# Designing a nanobody against a winged helix-turn-helix transcriptional regulator

The nanobody covered a glutamate-rich helix and the neighboring, partly hydrophobic strands of its target, a winged helix-turn-helix transcriptional regulator. All structures and binding outcomes here were computed, and none was measured.

Target sequence: MIDPLNRKIVNILLEDSRTPYVTIAEKINRSESTVRQRISKLLEKGIIEKYTIQIDPAALGYNSVAYIGLNVESPKLLKVLRDLKKVEGIVTISTTTGDYMILCEIWAEDGVHLTKISEKIEEIDGVLEIRPSMILDKYYL

Starting nanobody: QLQLVESGGGLVQAGGSMRLSCAASRNIVKLSMGWHRQAPGKQRELVAKIYKGKPRYADSVKGRFTISRDNTKNTVYLQMNSLKVEDTAVYYCAALDFAAFKYYWGQGTQVTVSS

Co-folded model of the target and the binder:
């Protein structure tokens, strides 16, 4: 659990990570030096894991994006996760509860490339079934 | 379009054997073919699948069930041995078409295992 001041800083950055430190300092009624020191500590402790961007995959030539859920043989879960990390086109891997055990987000150039990625996943030793879902739109809140 | 028609279900005593067949309306060589089942009050679950000659089985049926395919007949089989009352369910043939990015399903066939 992070302290209340760090929580205020993180909430400002969650809304806009490019918020200048001087603006954060004004909003929380502290010095810019305090904000800088606290953000540096949040990075050091891994509370802020990294800075990144959200982008339209089509702008990078990824025109077919999908989720693939997987069910796997229970003893092979870790092996399957290791093998999934080697598959080009997978951008996230999550372990989940419910109707499937692993959820992958896939960015492919087109339908042919998506098919090839999907076939590669199906062939992984330990994969029992895959459940493909095309992503039509994503809405970030 | 792909149509799947199951056959071979019915009533069998526990410890007995039964073979299910699934006839496909077109070539199945590039498809992942499988069997799922749904018992009353339960969610549908994978039983077995076969893709590129490699079978996979749910833990609950390993060593008792065998999936096979005859690509020349566009047919997939499920040989069920050492049947248990718990195997009682509607069994559905399924095909995953990677190019269409979707599943096709049969209408199901009832398997009832009596004690």
């Amino acid at each position: 659990m992070i302290d209340p001041l760090n929580r205020k800083i993180v909430n400002i950055l969650l809304e806009d990570s490019r918020t200048p430190y001087v603006t954060i300092a004004e909003k929380i009624n502290r010095s810019e030096s305090t904000v800088r020191q606290r953000i540096s500590k949040l990075l050091e402790k891994g509370i802020i894991e990294k800075y990144t961007i959200q982008i339209d995959p089509a702008a990078l030539g990824y025109n077919s994006v999908a989720y693939i859920g997987l069910n796997v043989e229970s003893p092979k879960l870790l092996k399957v996760l290791r093998d999934l990390k080697k598959v080009e086109g997978i951008v996230t891997i999550s372990t989940t509860t419910g109707d499937y055990m692993i959820l992958c987000e896939i960015w492919a150039e087109d339908g042919v490339h998506l098919t090839k990625i999907s076939e590669k996943i199906e062939e992984i030793d330990g994969v029992l079934e895959i459940r493909p879902s095309m992503i039509l739109d994503k809405y970030y809140l | 379009q792909l149509q799947l028609v199951e056959s071979g279900g019915g009533l069998v005593q526990a410890g007995g054997s039964m073979r299910l067949s699934c006839a496909a309306s077109r070539n199945i060589v590039k498809l992942s073919m499988g069997w799922h089942r749904q018992a009353p009050g339960k969610q549908r679950e994978l039983v077995a699948k076969i893709y590129k000659g490699k079978p996979r089985y749910a833990d609950s049926v390993k060593g008792r069930f065998t999936i096979s395919r005859d690509n020349t007949k566009n047919t997939v089989y499920l040989q069920m041995n050492s049947l248990k009352v718990e195997d009682t369910a509607v069994y559905y043939c399924a095909a995953l078409d990677f190019a269409a990015f979707k599943y096709y399903w049969g209408q199901g066939t009832q398997v009832t295992v009596s004690s």

Numbering runs sequentially along each chain, without an antibody scheme. Initially, the binder's Ser32, Lys49, Tyr51 and Lys52 faced target Glu122 and Glu123, while CDR3 spanned the helix and strands. Each variant was compared with its parent sequence, the best design up to that point.

## Lys49 and the CDR3 phenylalanines

The first variant combined K49Y and Y51K in CDR2 with F101I in CDR3, and predicted affinity decreased sharply. It removed Lys49's salt bridge to target Glu122, Tyr51's contacts with Glu122 and Glu123, and a ring seated against the strands. No reliable binding mode emerged, and the three effects could not be separated.

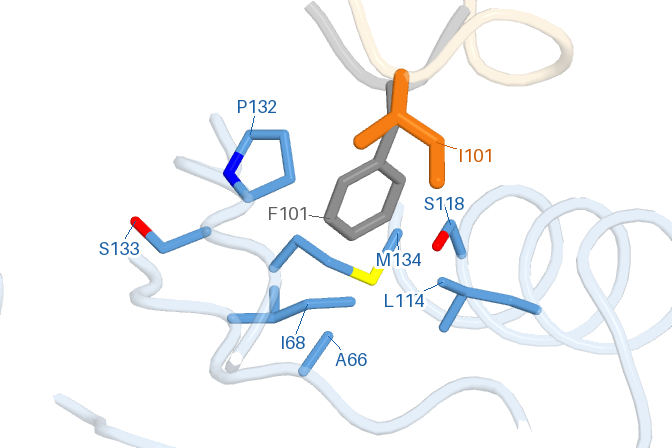
F101I overlaid on the parent pose, with the old side chain gray, the new one orange, and target residues including Ile68, Leu114 and Met134 blue. These views use one predicted model apiece and draw its polar contacts as dashes; a bond that most other predictions lack is treated as absent in the text.

F101M alone also brought a large decrease in predicted affinity. Phe101 had occupied a mostly hydrophobic patch formed by target Ala66, Ile68, Leu114, Pro132, Ser133 and Met134. The variant could not be placed with confidence, but flexible methionine was probably a poor substitute for a broad, rigid ring.

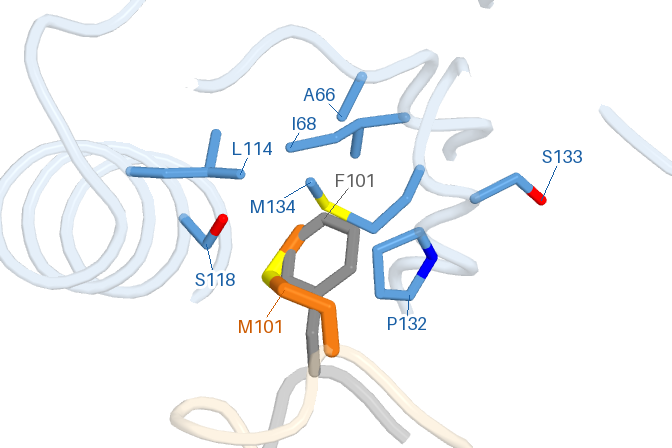
F101M beside target Ala66, Ile68, Leu114 and Pro132.

With K49Y by itself, predicted affinity fell steeply. Lysine had lain against target Leu128 and paired its positive charge with Glu122. Tyrosine is neutral and bulkier, and either difference might explain why the pose became uncertain.

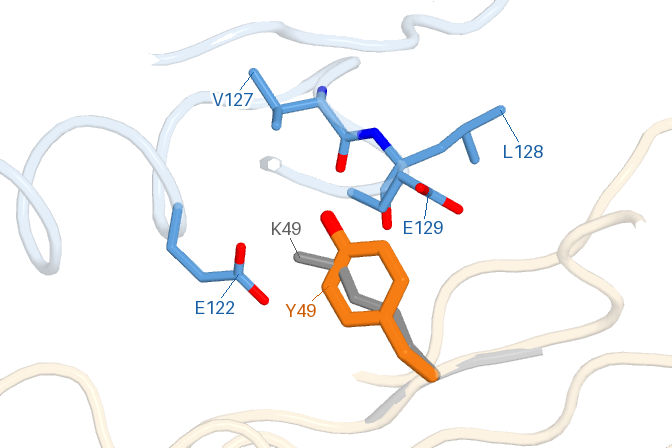
K49Y overlaid on the parent pose near target Glu122 and Leu128.

Pairing R56F in CDR2 with F101M lowered predicted affinity greatly and left no dependable pose. Arg56 had only grazed target Glu73 and the stretch from Glu123 to Leu128. F101M had caused a large loss alone, so this said little about position 56.

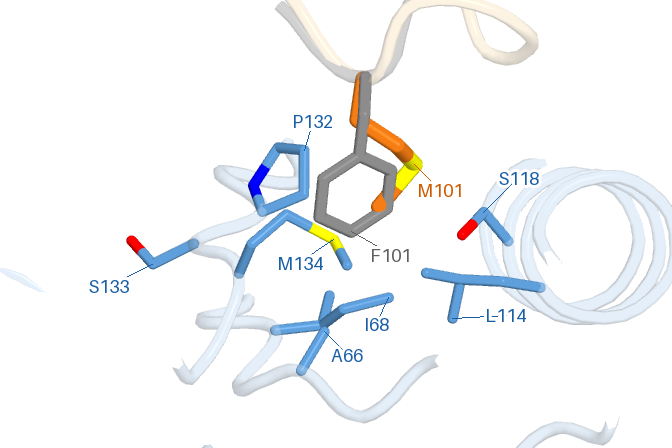
F101M among target Ile68, Leu114, Pro132 and Met134.

F98Y in CDR3 added just a hydroxyl, and predicted affinity dropped sharply. Phe98 had rested along target Ser118, Glu119 and Glu122, with a backbone hydrogen bond to Thr115. The hydroxyl may have been hard to accommodate against the helix, although the complex was too uncertain to show this.

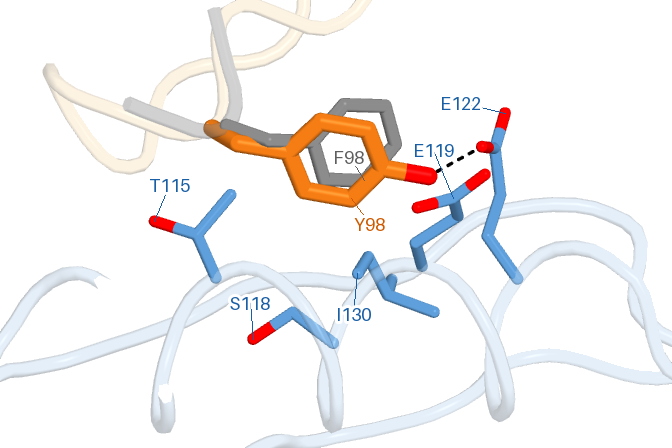
F98Y beside target Thr115, Ser118, Glu119 and Glu122.

R56L, F101L and the CDR3 mutation Y103N together decreased predicted affinity. Leu101 still reached target Leu114, Pro132 and Met134 but lost Ala66, Ile68 and Ser133, suggesting an underfilled patch. Asn103 kept tyrosine's hydrogen bond to the target's Ile130 backbone, and Leu56 remained peripheral. Elsewhere, binder Tyr51 and Lys52 lost some packing against the helix.

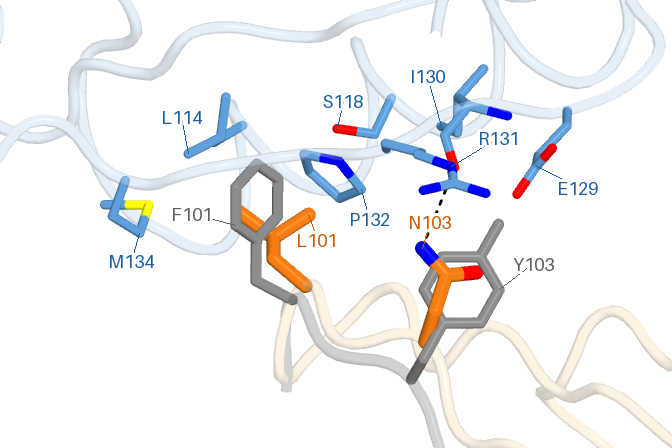
F101L and Y103N with target Leu114, Ile130, Pro132 and Met134.

## CDR2 and the acidic helix

When Y51F accompanied R56L, predicted affinity increased, and both entered the parent sequence. Phe51 kept target Glu122 and Glu123 and added Glu119, plausibly lying against their aliphatic stems, while Leu56 only skimmed the surface. Binder Lys52 gained a salt bridge to Glu119, and Lys49 a hydrogen bond to the target's Val127 backbone. CDR2 may have seated better, though neither mutation was isolated.

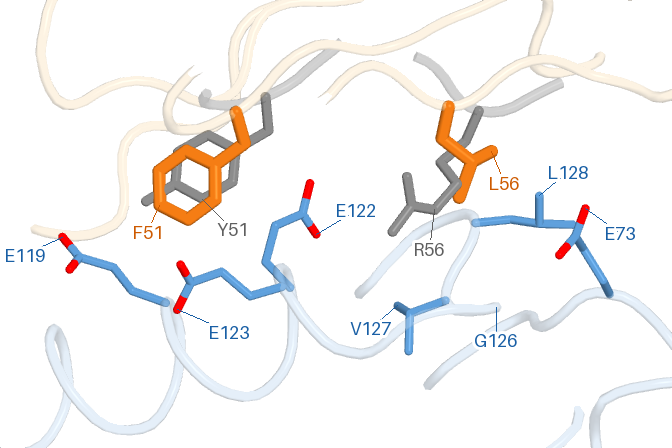
Y51F and R56L with target Glu119, Glu122, Glu123 and Leu128.

Repeating K49Y on this parent again produced a large decrease in predicted affinity. Lys49 had supplied the Glu122 salt bridge and hydrogen bonds to the target backbone at Glu122 and Val127. A phenol presumably could not replace that network, and the binding mode was unresolved.

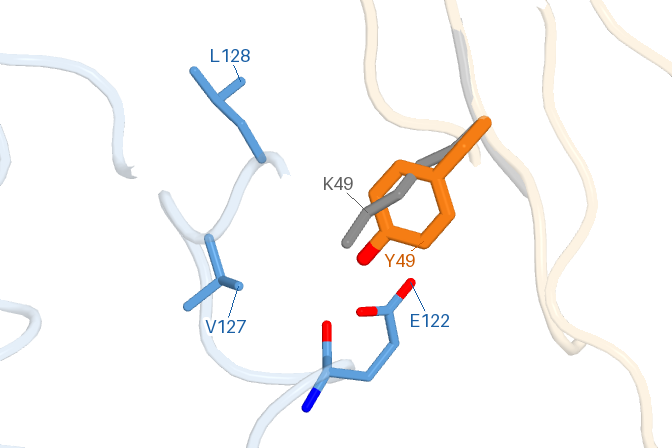
K49Y superimposed on the parent pose beside target Glu122, Val127 and Leu128.

The combination of K49W, K52H and F98T cut predicted affinity severely. It replaced both lysines that paired with target Glu119, Glu122 and Glu123, and removed the Phe98 ring from the same helix. Lost charge and lost packing were both plausible causes, with no trustworthy pose to distinguish them.

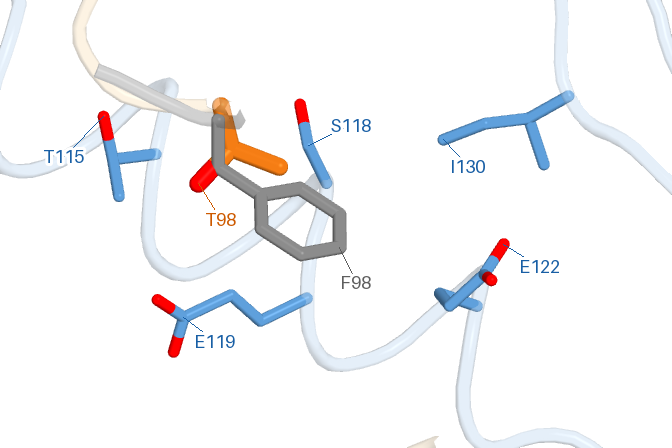
F98T overlaid on the parent pose near target Thr115, Ser118 and Glu122.

F51A, L96V and Y103L each shortened a side chain, and predicted affinity decreased greatly. In the parent, Phe51 had covered the helix glutamates, CDR3's Leu96 had met target Ile130 and Pro132, and Tyr103 had bonded to the Ile130 backbone. Thinning several contacts at once may explain why no convincing complex formed.

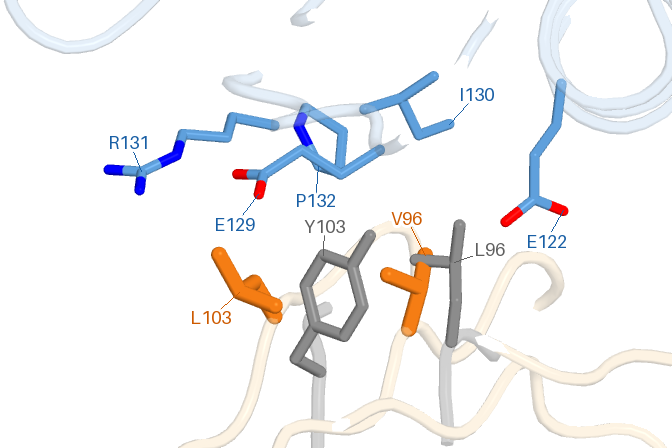
L96V and Y103L near target Ile130, Arg131 and Pro132.

A variant carrying K49N, F98Y and A99N showed a steep fall in predicted affinity, with its placement uncertain. Short, neutral asparagine could not reproduce lysine's salt bridge, and F98Y had already been costly alone. Ala99 in CDR3 had only brushed target Thr115, so its role stayed unclear.

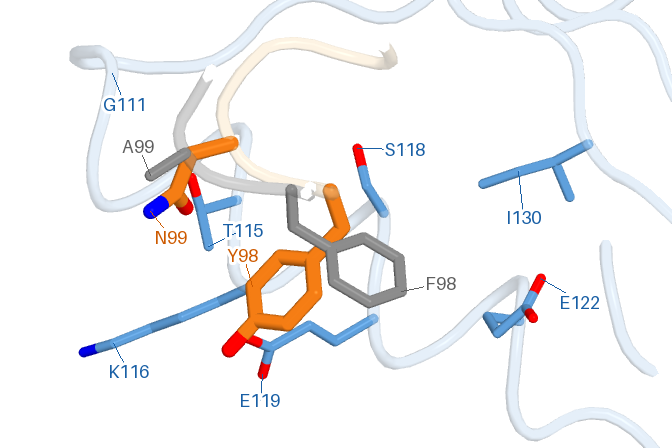
F98Y and A99N laid onto the parent pose beside target Thr115, Ser118 and Glu119.

## CDR3 and the interface rim

K30G in CDR1, G53E in CDR2 and Y103L raised predicted affinity, and all were carried forward. The contacts did not explain the gain. Lys30's marginal contact with target Glu119 disappeared, and position 53 had no lasting contact before or after. Leu103 gave up the hydrogen bond to target Ile130, and binder Ser32 lost its packing against Glu122.

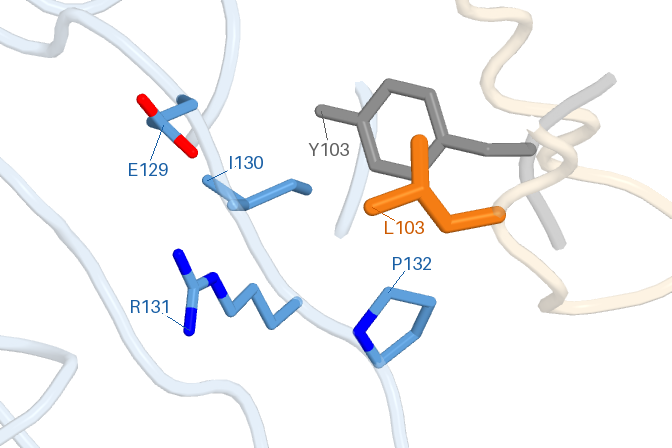
Y103L beside target Glu129, Ile130, Arg131 and Pro132.

F98L together with F101Y decreased predicted affinity. Leu98 retained the backbone hydrogen bond to target Thr115 but no longer packed against that residue. Tyr101 gained a hydrogen bond to target Ser118 while losing Ile68. The new polar contact apparently did not make up for the lost packing.

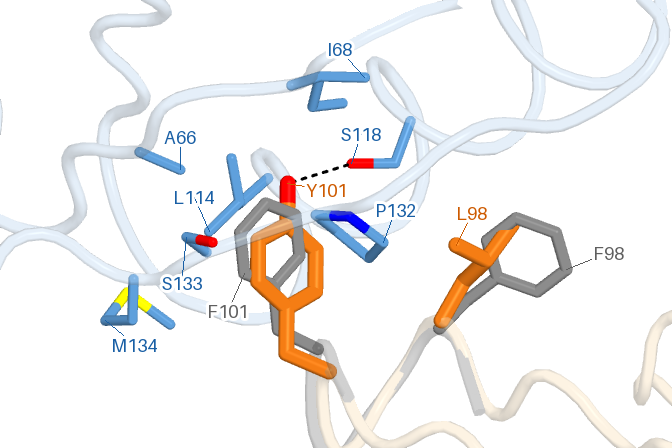
F101Y and F98L with target Ile68, Leu114, Ser118 and Pro132.

After K49R, A99T and F101L, predicted affinity was far lower and the pose unreliable. Arginine kept the charge, but its broad tip may not have fitted where lysine bonded to the target's Val127 and Leu128 backbone. Leucine at 101 had earlier covered less of the hydrophobic patch, so arginine could not be singled out.

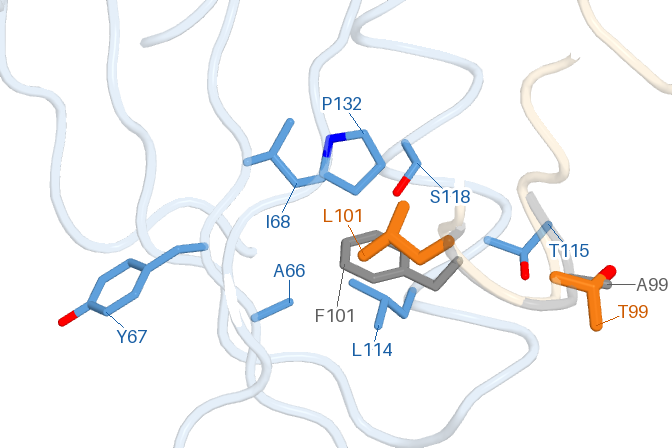
F101L and A99T near target Ala66, Ile68, Leu114 and Thr115.

Combining S32R, F101Y and L103A led to a large decrease in predicted affinity. Ser32 in CDR1 had hydrogen-bonded to target Glu122, and arginine may have crowded that spot despite its complementary charge. The variant also altered the Phe101 ring and trimmed the lightly engaged Leu103, and it had no clear pose to interpret.

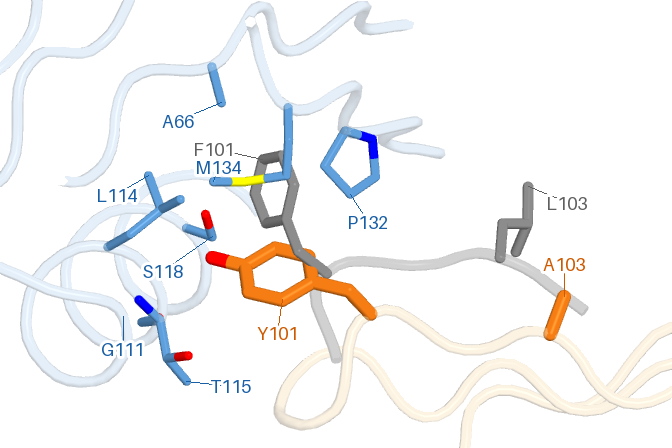
F101Y and L103A with target Ala66, Leu114, Pro132 and Met134.

S32Y, K49V and A99S reduced predicted affinity sharply, leaving the binding mode undefined. Two polar partners of target Glu122 changed together: small Ser32 became a bulky aromatic, and Lys49 became a short hydrocarbon. That probably left the carboxylate poorly satisfied.

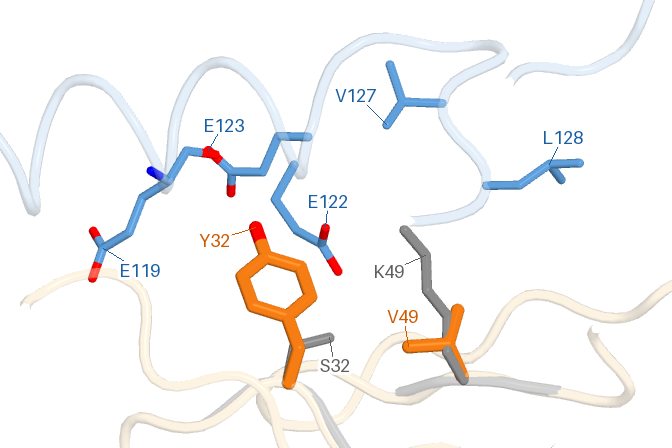
K49V and S32Y overlaid on the parent pose near target Glu122, Val127 and Leu128.

## The target backbone from Glu123 to Ile130

L56R and L103Y restored two starting residues, and predicted affinity decreased. Both leucines had made only glancing contact, whereas Arg56 hydrogen-bonded to the target backbone at Glu123, Ile124 and Val127, and Tyr103 bonded to Ile130 and leaned on Pro132. Binder Lys62 also gained a salt bridge to target Glu73. These added contacts did not account for the loss, a reminder that more hydrogen bonds need not mean a better design.

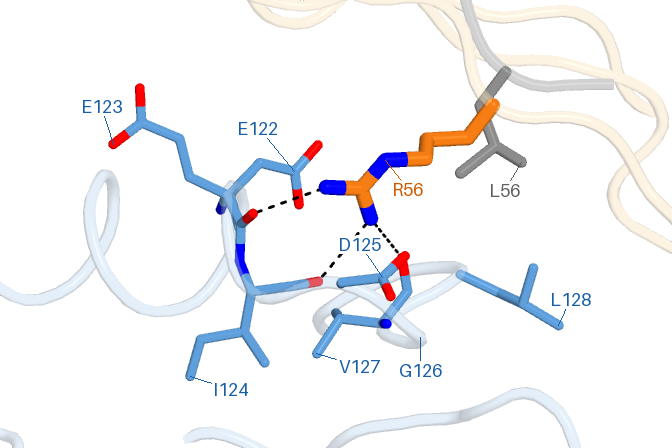
L56R beside target Glu123, Ile124, Val127 and Leu128.

L103N on its own increased predicted affinity and was kept. Asparagine recovered the hydrogen bond to the target's Ile130 backbone, and binder Ser32 regained packing against Glu122. A compact amide seemed to suit this strand edge better than leucine. The earlier loss with Asn103 had come in a variant that also carried F101L, which may have been responsible.

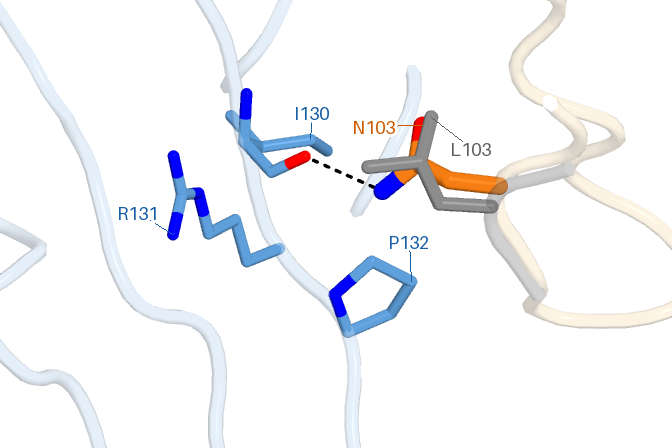
L103N next to target Ile130, Arg131 and Pro132.

## The whole interface

The best design carried K30G, Y51F, G53E, R56L and Y103N relative to the start. Its predicted affinity was far higher, and its interface was modelled with confidence.

Final nanobody: QLQLVESGGGLVQAGGSMRLSCAASRNIVGLSMGWHRQAPGKQRELVAKIFKEKPLYADSVKGRFTISRDNTKNTVYLQMNSLKVEDTAVYYCAALDFAAFKNYWGQGTQVTVSS

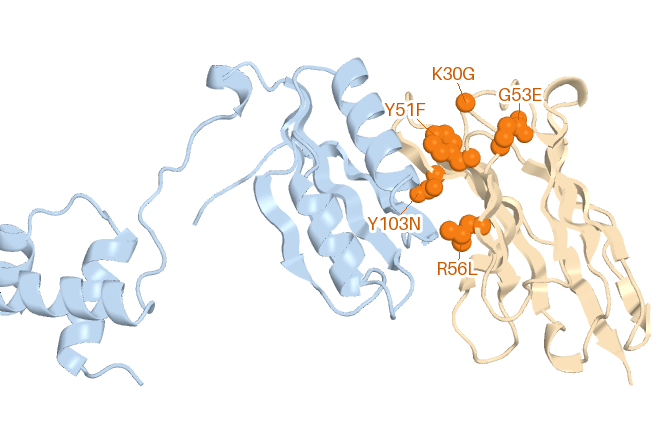
The final complex, with the target pale blue, the binder pale orange, and side chains that differ from the start as orange spheres.

At the acidic helix, the predictions favored Lys49 to pair with target Glu122 and the nearby backbone, supported by a small polar Ser32, an aromatic Phe51 and a positive Lys52. In CDR3 they favored Phe98 along the helix and Phe101 in the hydrophobic patch, with Leu96 against target Ile130 and Pro132 and a compact hydrogen-bonding Asn103 at the strand edge. Single mutations supported the choices at binder positions 49, 98, 101 and 103. The others, including Gly30, Glu53 and Leu56 at the rim, rested on combined changes.

The predictions argued against replacing Lys49, shrinking or hydroxylating either CDR3 phenylalanine and, less certainly, putting bulk at position 32. Extra polar contacts were not enough to justify giving up hydrophobic packing.